# Design review: a nanobody against the toxin YkfI

Target, YkfI from Enterobacterales (possibly a single domain): MTIEQRYWQTIAGRLLAKYFGLALNDTDLCEAECVMALQEAGVRPFEAINNLVDKYHLVRLGASPFTPSSPYLRQAEELGVIGEHEL

Starting nanobody (VHH): DVQLQESGGGSVQAGGSLTLSCTASGLSISRYIIGWYRQAPGKERELIATIFSSGRTNYKDSVQGRFIITRDNTGDNTKSTVTLQMNRLKPEDTAVYYCNTLGDFRSARTWGQGTRVTVSS

Co-folded model of the target and the binder:
Amino acid sequence: MTIEQRYWQTIAGRLLAKYFGLALNDTDLCEAECVMALQEAGVRPFEAINNLVDKYHLVRLGASPFTPSSPYLRQAEELGVIGEHEL
Amino acid sequence: DVQLQESGGGSVQAGGSLTLSCTASGLSISRYIIGWYRQAPGKERELIATIFSSGRTNYKDSVQGRFIITRDNTGDNTKSTVTLQMNRLKPEDTAVYYCNTLGDFRSARTWGQGTRVTVSS
Repeated sequence: MTIEQRYWQTIAGRLLAKYFGLALNDTDLCEAECVMALQEAGVRPFEAINNLVDKYHLVRLGASPFTPSSPYLRQAEELGVIGEHEL
Repeated sequence: DVQLQESGGGSVQAGGSLTLSCTASGLSISRYIIGWYRQAPGKERELIATIFSSGRTNYKDSVQGRFIITRDNTGDNTKSTVTLQMNRLKPEDTAVYYCNTLGDFRSARTWGQGTRVTVSS
């Protein structure tokens, strides 16, 4: 697995943990062949996770029934976890 | 859990063609990322072709240009089929072929019996 593919995987893991309380190992995104296929197809980590959100109707950590919010991740949130990791 | 069934395997001479099918029982897979895998005797299972919900495809170098993965979405969400057209088959393509979801929870991924492809020289 390349450095860029490992970086992709790290970002995916951070998004899963931060926003949904899930581990990378709960998903096949822990598998090198899966990461390689997604990364080579130009699928970003937040997009891969949004596919899970859509399939399973995932709810964000800390979601309130009194303050509706989208469960879907945005590119800005992906960039945010990159910044947290590097800083 | 998504249950996928493979079919279409058989014996063929080198240079021949086969078409494999991947179908879900009672569930539409039109929004799923589907991968074809193969496992030769004594080898690890390997991903060889992927079709994304967008219709984009990706192939391992060993099958690029010979294998074509397609999705049949005829507008009926209760029935969708992913196929693998295998052309110019070689003896090294001999394996049990499996399909499964990709980009999913590991608990949702169960492996079927697969479909055996034998390519004789």

The site was largely helical, with an acidic stretch around target Asp26, Asp28 and Glu31, a nonpolar patch spanning Cys34 to Val43, and a helix bearing Leu52, Lys55 and Tyr56. The binder's CDR3 reached all three: Gly103, Asp104 and Arg106 hydrogen-bonded along the acidic stretch, Leu102 met the patch, and Phe105 lay against the helix. CDR2 also covered the patch, while CDR1 touched the helix.

All structures and binding effects were computed, and none was measured. Numbering is sequential along each chain and follows no antibody scheme. Each mutant was built from and compared with the reference, the best design up to that point.

## 1. Binder position 32

With proline in place of Tyr32, predicted affinity worsened sharply. The CDR1 tyrosine had rested against target Lys55, and the mutant had no reliable bound structure. Losing the ring or constraining the loop's backbone could have been responsible.

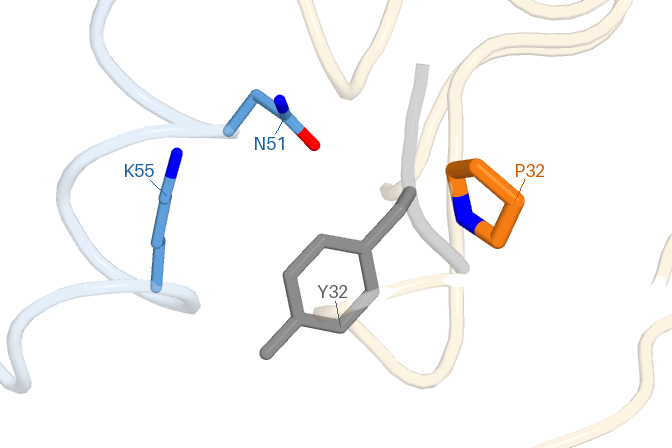
Proline (new side chain, orange) in place of Tyr32 (old side chain, gray), beside target Asn51 and Lys55 (blue). The close-ups each come from a single predicted structure, whose polar contacts are dashed; a bond that most other predictions lack is treated as absent in the text.

## 2. Binder positions 32, 52 and 101

The mutant with arginine in place of Tyr32, tyrosine in place of Phe52 and tryptophan in place of Thr101 was severely impaired in predicted binding. Its placement was uncertain. Arginine may have repelled target Lys55, or the larger residues may have crowded target Leu38 and Asp28, but the effects were inseparable.

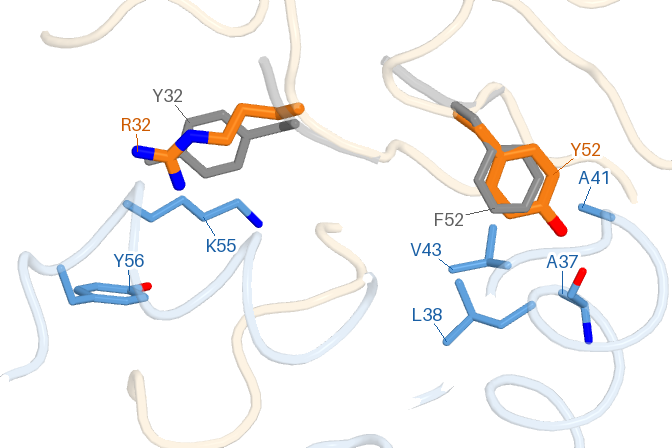
Tyrosine in place of Phe52 and arginine in place of Tyr32, overlaid on the reference pose near target Leu38, Val43 and Lys55.

## 3. Binder position 103

Tyrosine in place of Gly103 moved modelled binding far below the reference. The glycine backbone had hydrogen-bonded to target Asp28, and no convincing complex emerged for the mutant. That bond probably depended on a close approach or a backbone shape that glycine allowed.

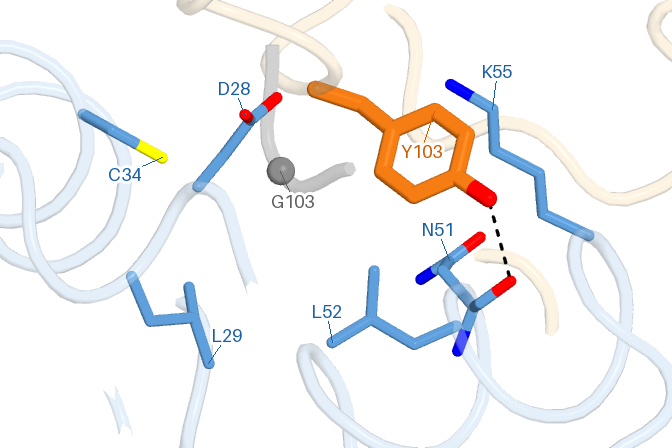
Tyrosine in place of Gly103, among target Asp28, Leu29, Asn51 and Leu52.

## 4. Binder positions 103, 108 and 109

With arginine in place of Gly103, tryptophan in place of Ala108 and tyrosine in place of Arg109, the binder was predicted to underperform the reference badly. Its contacts could not be assigned. Besides enlarging position 103, the mutations removed the charge that had paired with target Asp28 and Glu31 and added bulk near target Tyr56.

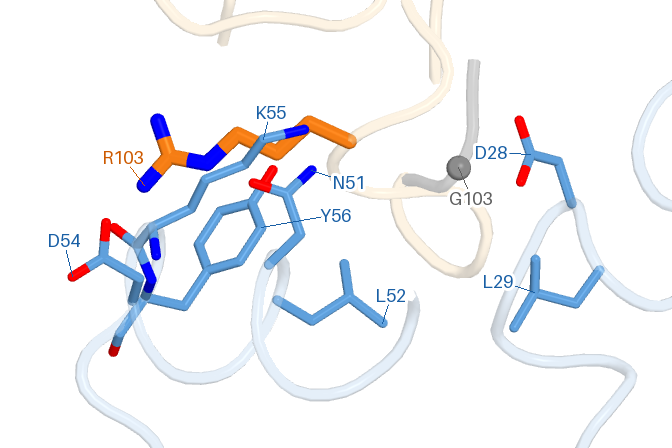
Arginine in place of Gly103, overlaid on the reference pose near target Asp28, Asn51 and Lys55.

## 5. Binder positions 32, 104 and 106

This mutant carried aspartate in place of Tyr32, proline in place of Asp104 and isoleucine in place of Arg106. Computed affinity worsened greatly, leaving no dependable pose. Binder Asp104 and Arg106 had paired backbone to backbone with target Asp28 and Asp26. Proline, which lacks an amide hydrogen, may have disrupted that pairing, although it was not tested alone.

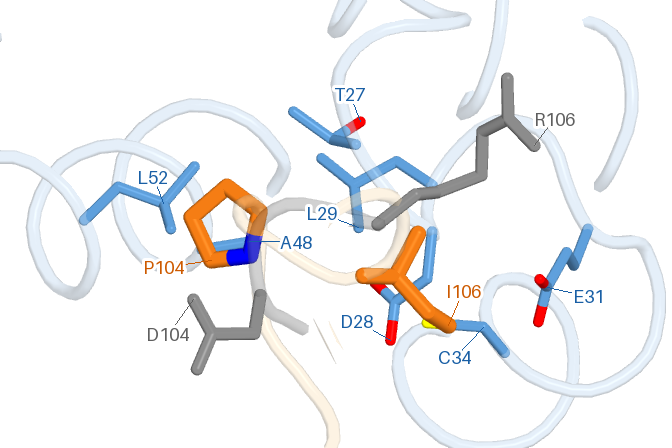
Proline in place of Asp104 and isoleucine in place of Arg106, overlaid on the reference pose near target Thr27, Asp28 and Glu31.

## 6. Binder positions 58, 104 and 107

Serine in place of Asn58, threonine in place of Asp104 and isoleucine in place of Ser107 left predicted binding heavily impaired. No trustworthy complex resulted. Binder Asn58 had bonded to the backbone of target Ala37, whereas Ser107 had no lasting partner. Losing the salt bridge from Asp104 to target Lys55 was one plausible cause.

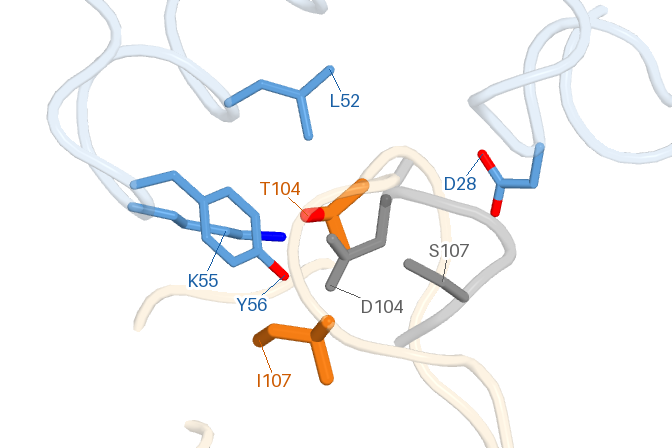
Threonine in place of Asp104 and isoleucine in place of Ser107, overlaid on the reference pose near target Asp28, Lys55 and Tyr56.

## 7. Binder position 103

Per the model, binding after proline in place of Gly103 fell steeply. The mutant could not be placed reliably. Exchanging the most flexible residue for the most constrained probably disturbed the backbone that had bonded to target Asp28.

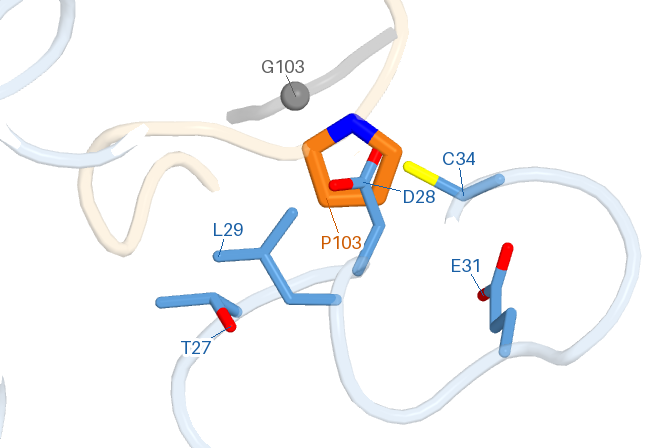
Proline in place of Gly103, overlaid on the reference pose near target Thr27, Asp28 and Leu29.

## 8. Binder position 104

With glycine in place of Asp104, the binder underperformed the reference in the prediction. The backbone bonds to target Asp28 survived, but the salt bridge to target Lys55 and the hydrogen bond and packing with Tyr56 disappeared. A new salt bridge from binder Arg106 to target Glu31 did not compensate, suggesting that the aspartate side chain itself mattered.

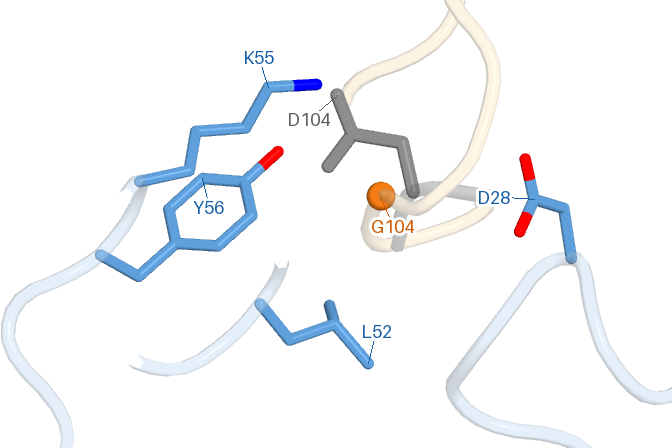
Glycine in place of Asp104, beside target Asp28, Lys55 and Tyr56.

## 9. Binder position 56

Tryptophan in place of Arg56 roughly maintained predicted affinity. Both residues leaned on target Ala41, but only arginine hydrogen-bonded to its backbone. That bond was apparently dispensable or offset by the ring's packing. The mutation was not kept.

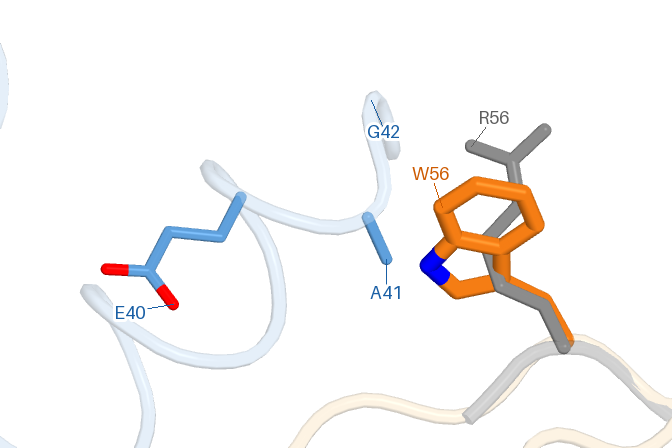
Tryptophan in place of Arg56, beside target Glu40, Ala41 and Gly42.

## 10. Binder positions 102, 104 and 105

The mutant with glutamine in place of Leu102, leucine in place of Asp104 and tyrosine in place of Phe105 was greatly impaired in modelled binding. Its pose was unresolved. Leu102 had covered target Cys34 and Leu38, and Phe105 had nestled among target Leu22, Leu52 and Tyr56. Adding polarity at these greasy contacts while removing the charge facing target Lys55 probably mismatched the surface.

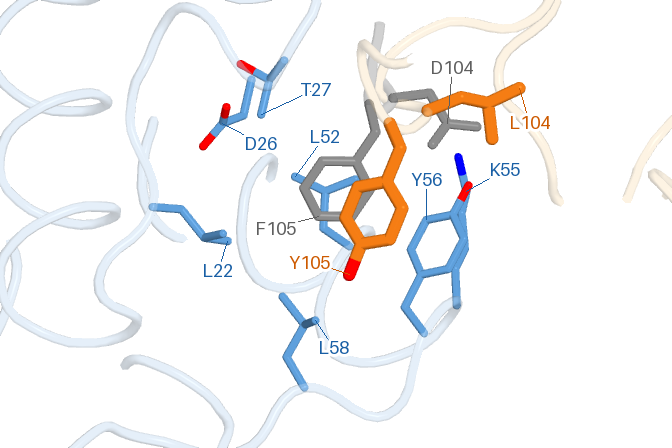
Tyrosine in place of Phe105 and leucine in place of Asp104, overlaid on the reference pose near target Leu22, Lys55 and Tyr56.

## 11. Binder positions 33, 105 and 109

After alanine in place of Ile33, leucine in place of Phe105 and serine in place of Arg109, computed binding dropped far below the reference. No credible complex was obtained. Leucine may have underfilled the phenylalanine's space, and serine could not form salt bridges with target Asp28 and Glu31. Ile33 had only grazed the target.

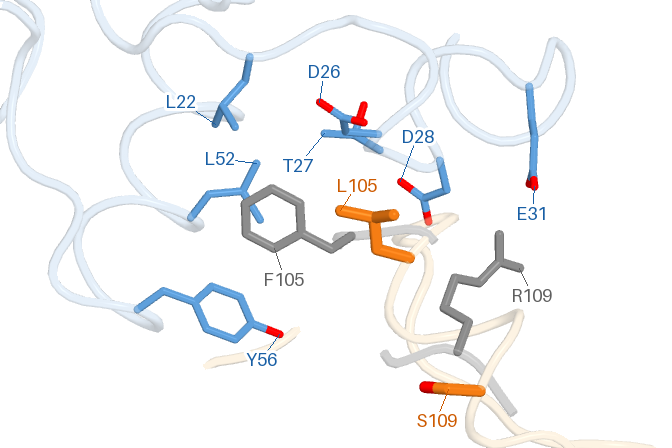
Leucine in place of Phe105 and serine in place of Arg109, overlaid on the reference pose near target Leu22, Asp28 and Glu31.

## 12. Binder position 52

With serine in place of Phe52, the binder was predicted to outperform the reference, and it became the new one. The ring had contacted target Leu38, Ala41 and Val43, whereas serine only brushed Val43.

However, binder Ile33 now packed against target Leu38, and binder Arg56 gained a salt bridge to target Glu47 while shifting its hydrogen bond from the backbone of Ala41 to that of Gly42. Binder Asn58 lost its bond to target Ala37. Despite its own contacts, the bulky ring may have kept its neighbours from settling.

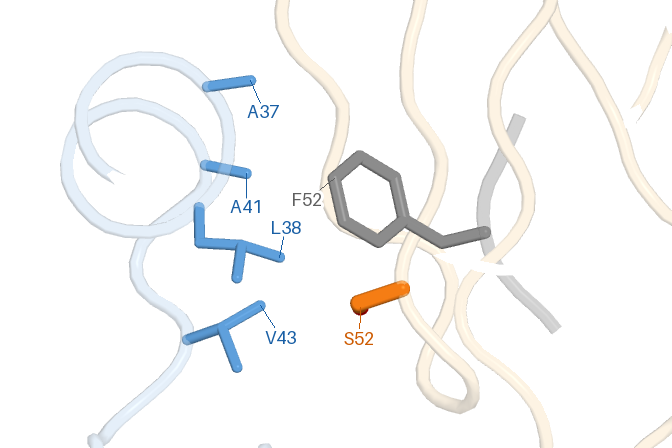
Serine in place of Phe52, beside target Ala37, Leu38, Ala41 and Val43.

## 13. Binder positions 33, 103 and 106

This mutant added tyrosine in place of Ile33, leucine in place of Gly103 and glutamine in place of Arg106 to the Ser52 reference. Predicted affinity worsened greatly. Leucine reached target Leu38, Ala48 and Asn51 but lacked glycine's bond to Asp28. Glutamine lost the bonds to target Asn25 and Asp26, and tyrosine touched target Val43 instead of Leu38. The new packing apparently could not replace CDR3's hydrogen bonds.

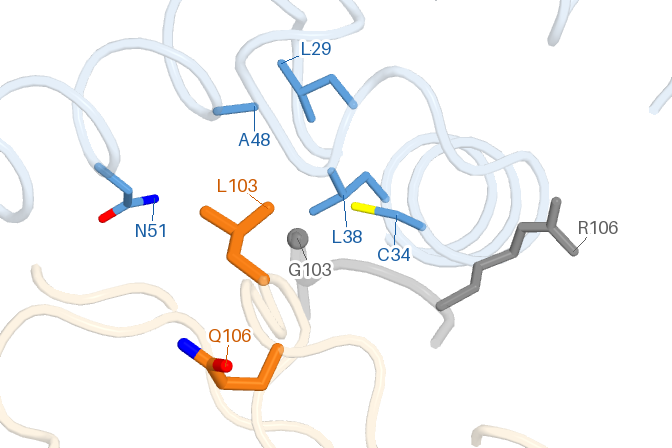
Glutamine in place of Arg106 and leucine in place of Gly103, with the reference overlaid on the mutant's pose near target Leu38, Ala48 and Asn51.

## 14. Binder position 104

Leucine in place of Asp104 left computed binding severely impaired, with no well-defined pose. Although similar in shape to aspartate, leucine could neither pair with target Lys55 nor accept a side-chain hydrogen bond from Tyr56, which probably explained the loss.

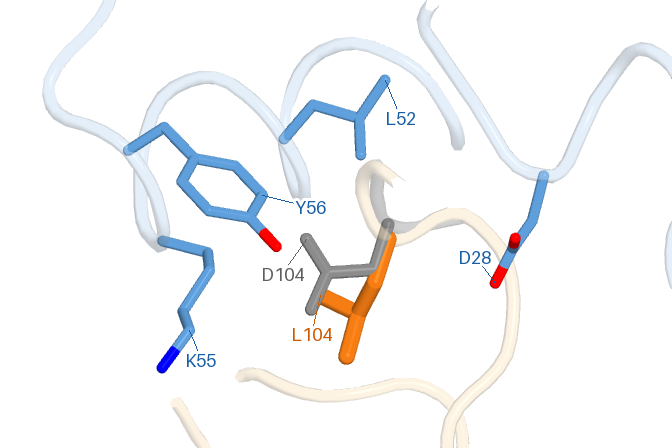
Leucine in place of Asp104, beside target Asp28, Lys55 and Tyr56.

## 15. Binder positions 29, 32 and 52

Per the model, proline in place of Ile29, isoleucine in place of Tyr32 and phenylalanine in place of Ser52 moved binding sharply downward. The restored ring regained its old contacts, while binder Ile33 lost target Leu38 and binder Arg56 lost target Glu47. This reversal supported a small residue at 52, though the CDR1 mutations, neither in steady contact with the target, may have contributed.

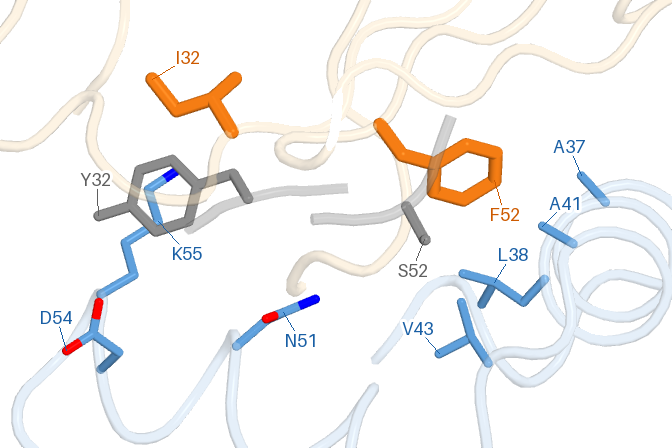
Phenylalanine in place of Ser52 and isoleucine in place of Tyr32, beside target Leu38, Val43 and Lys55.

## 16. Binder positions 58, 101 and 106

With proline in place of Asn58, glutamate in place of Thr101 and tyrosine in place of Arg106, the binder outperformed the reference in predicted binding. All three mutations were carried forward with Ser52.

Threonine had scarcely reached the target, but glutamate formed a salt bridge with target Lys55, alongside that from binder Asp104. Tyrosine kept the backbone pairing with target Asp26, gave up the bond to Asn25, and added packing and a hydrogen bond with Glu31. Proline contacted target Ala37, Glu40 and Ala41, as asparagine had.

Elsewhere, binder Thr50, Arg56 and Ala108 gained packing, while the salt bridges to target Asp54 and Glu47 vanished, suggesting that neither was essential. No single mutation could be credited.

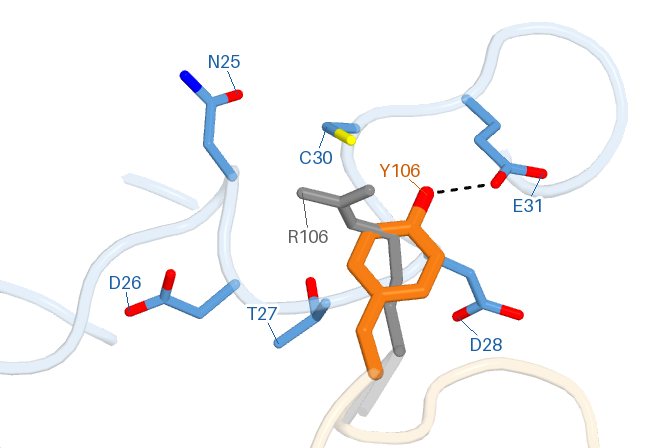
Tyrosine in place of Arg106, beside target Asp26, Asp28, Cys30 and Glu31.

## 17. Binder positions 32, 105 and 106

This mutant carried phenylalanine in place of Tyr32, proline in place of Phe105 and leucine in place of Tyr106. Expected affinity worsened drastically, and the bound geometry was uncertain. Proline removed the aromatic contact with target Leu22, Leu52 and Tyr56, and leucine had no hydroxyl to offer target Glu31. Either could have mattered, as could the milder CDR1 change.

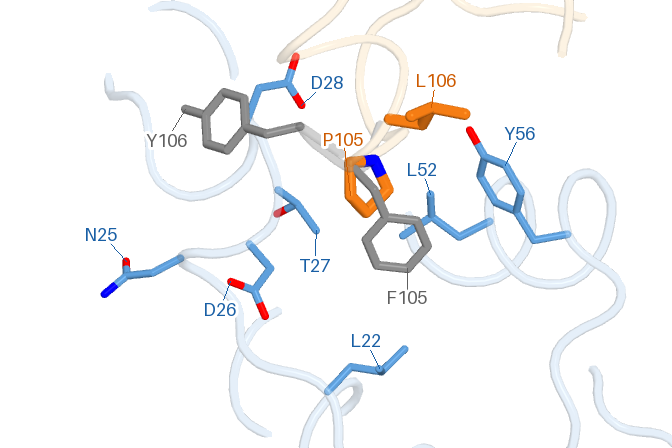
Proline in place of Phe105 and leucine in place of Tyr106, overlaid on the reference pose near target Leu22, Asp26 and Tyr56.

## 18. Binder position 104

The mutant with tyrosine in place of Asp104 was strongly impaired in predicted binding and had no reliable pose. Binder Glu101 offered target Lys55 another partner, yet did not rescue it. A large neutral ring probably could not reproduce aspartate's compact polar contacts with target Lys55 and Tyr56.

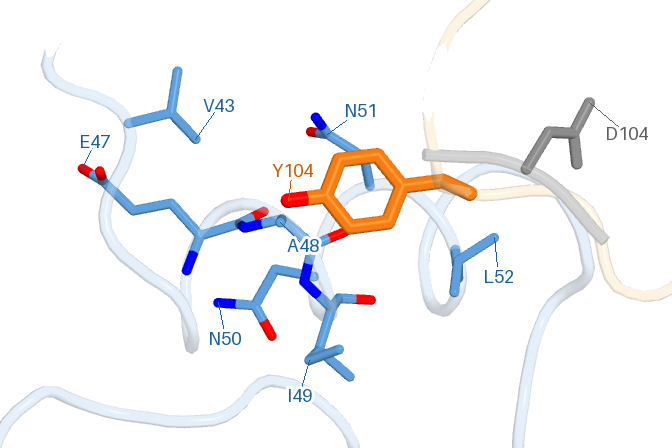
Tyrosine in place of Asp104, overlaid on the reference pose near target Glu47, Ala48, Asn51 and Leu52.

## The best design

Mutant 16 was the best overall, with serine in place of Phe52, proline in place of Asn58, glutamate in place of Thr101 and tyrosine in place of Arg106. It was predicted to bind far better than the starting nanobody, and its interface was modelled with confidence.

Final sequence: DVQLQESGGGSVQAGGSLTLSCTASGLSISRYIIGWYRQAPGKERELIATISSSGRTPYKDSVQGRFIITRDNTGDNTKSTVTLQMNRLKPEDTAVYYCNELGDFYSARTWGQGTRVTVSS

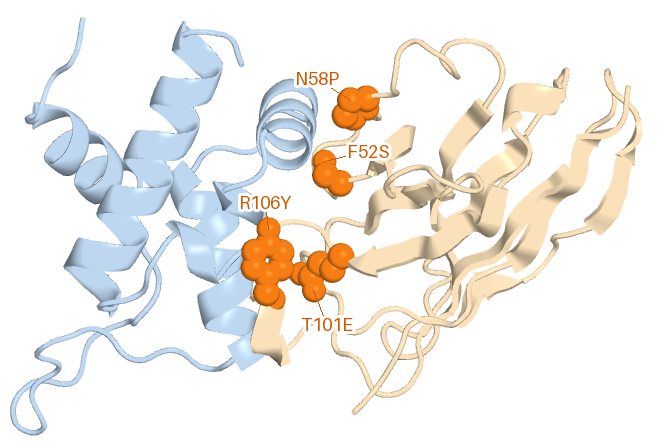
The final complex, with the target pale blue, the binder pale orange and side chains that differ from the start as orange spheres.

## What the target wants from a binder

The predictions favored a CDR3 whose backbone hydrogen-bonded to target Asp26 and Asp28, with glycine at binder position 103 and aspartate at 104 facing target Lys55 and Tyr56. Single mutations supported both choices, as well as a small residue, serine, at 52.

Other preferences rested on contacts and combined mutations. They included nonpolar Leu102 and aromatic Phe105 against the target's hydrophobic surfaces, acidic Glu101 toward target Lys55, Tyr106 toward target Glu31, and basic Arg109 toward target Asp28. Binder Tyr32, Ile33 and Pro58 supplied surrounding packing, and position 56 accepted either arginine or tryptophan.

The predictions disfavored bulk or proline at binder position 103, loss of the carboxylate at 104, phenylalanine at 52 and proline at 32. They rewarded added contacts only in designs that kept CDR3's backbone bonds to the target.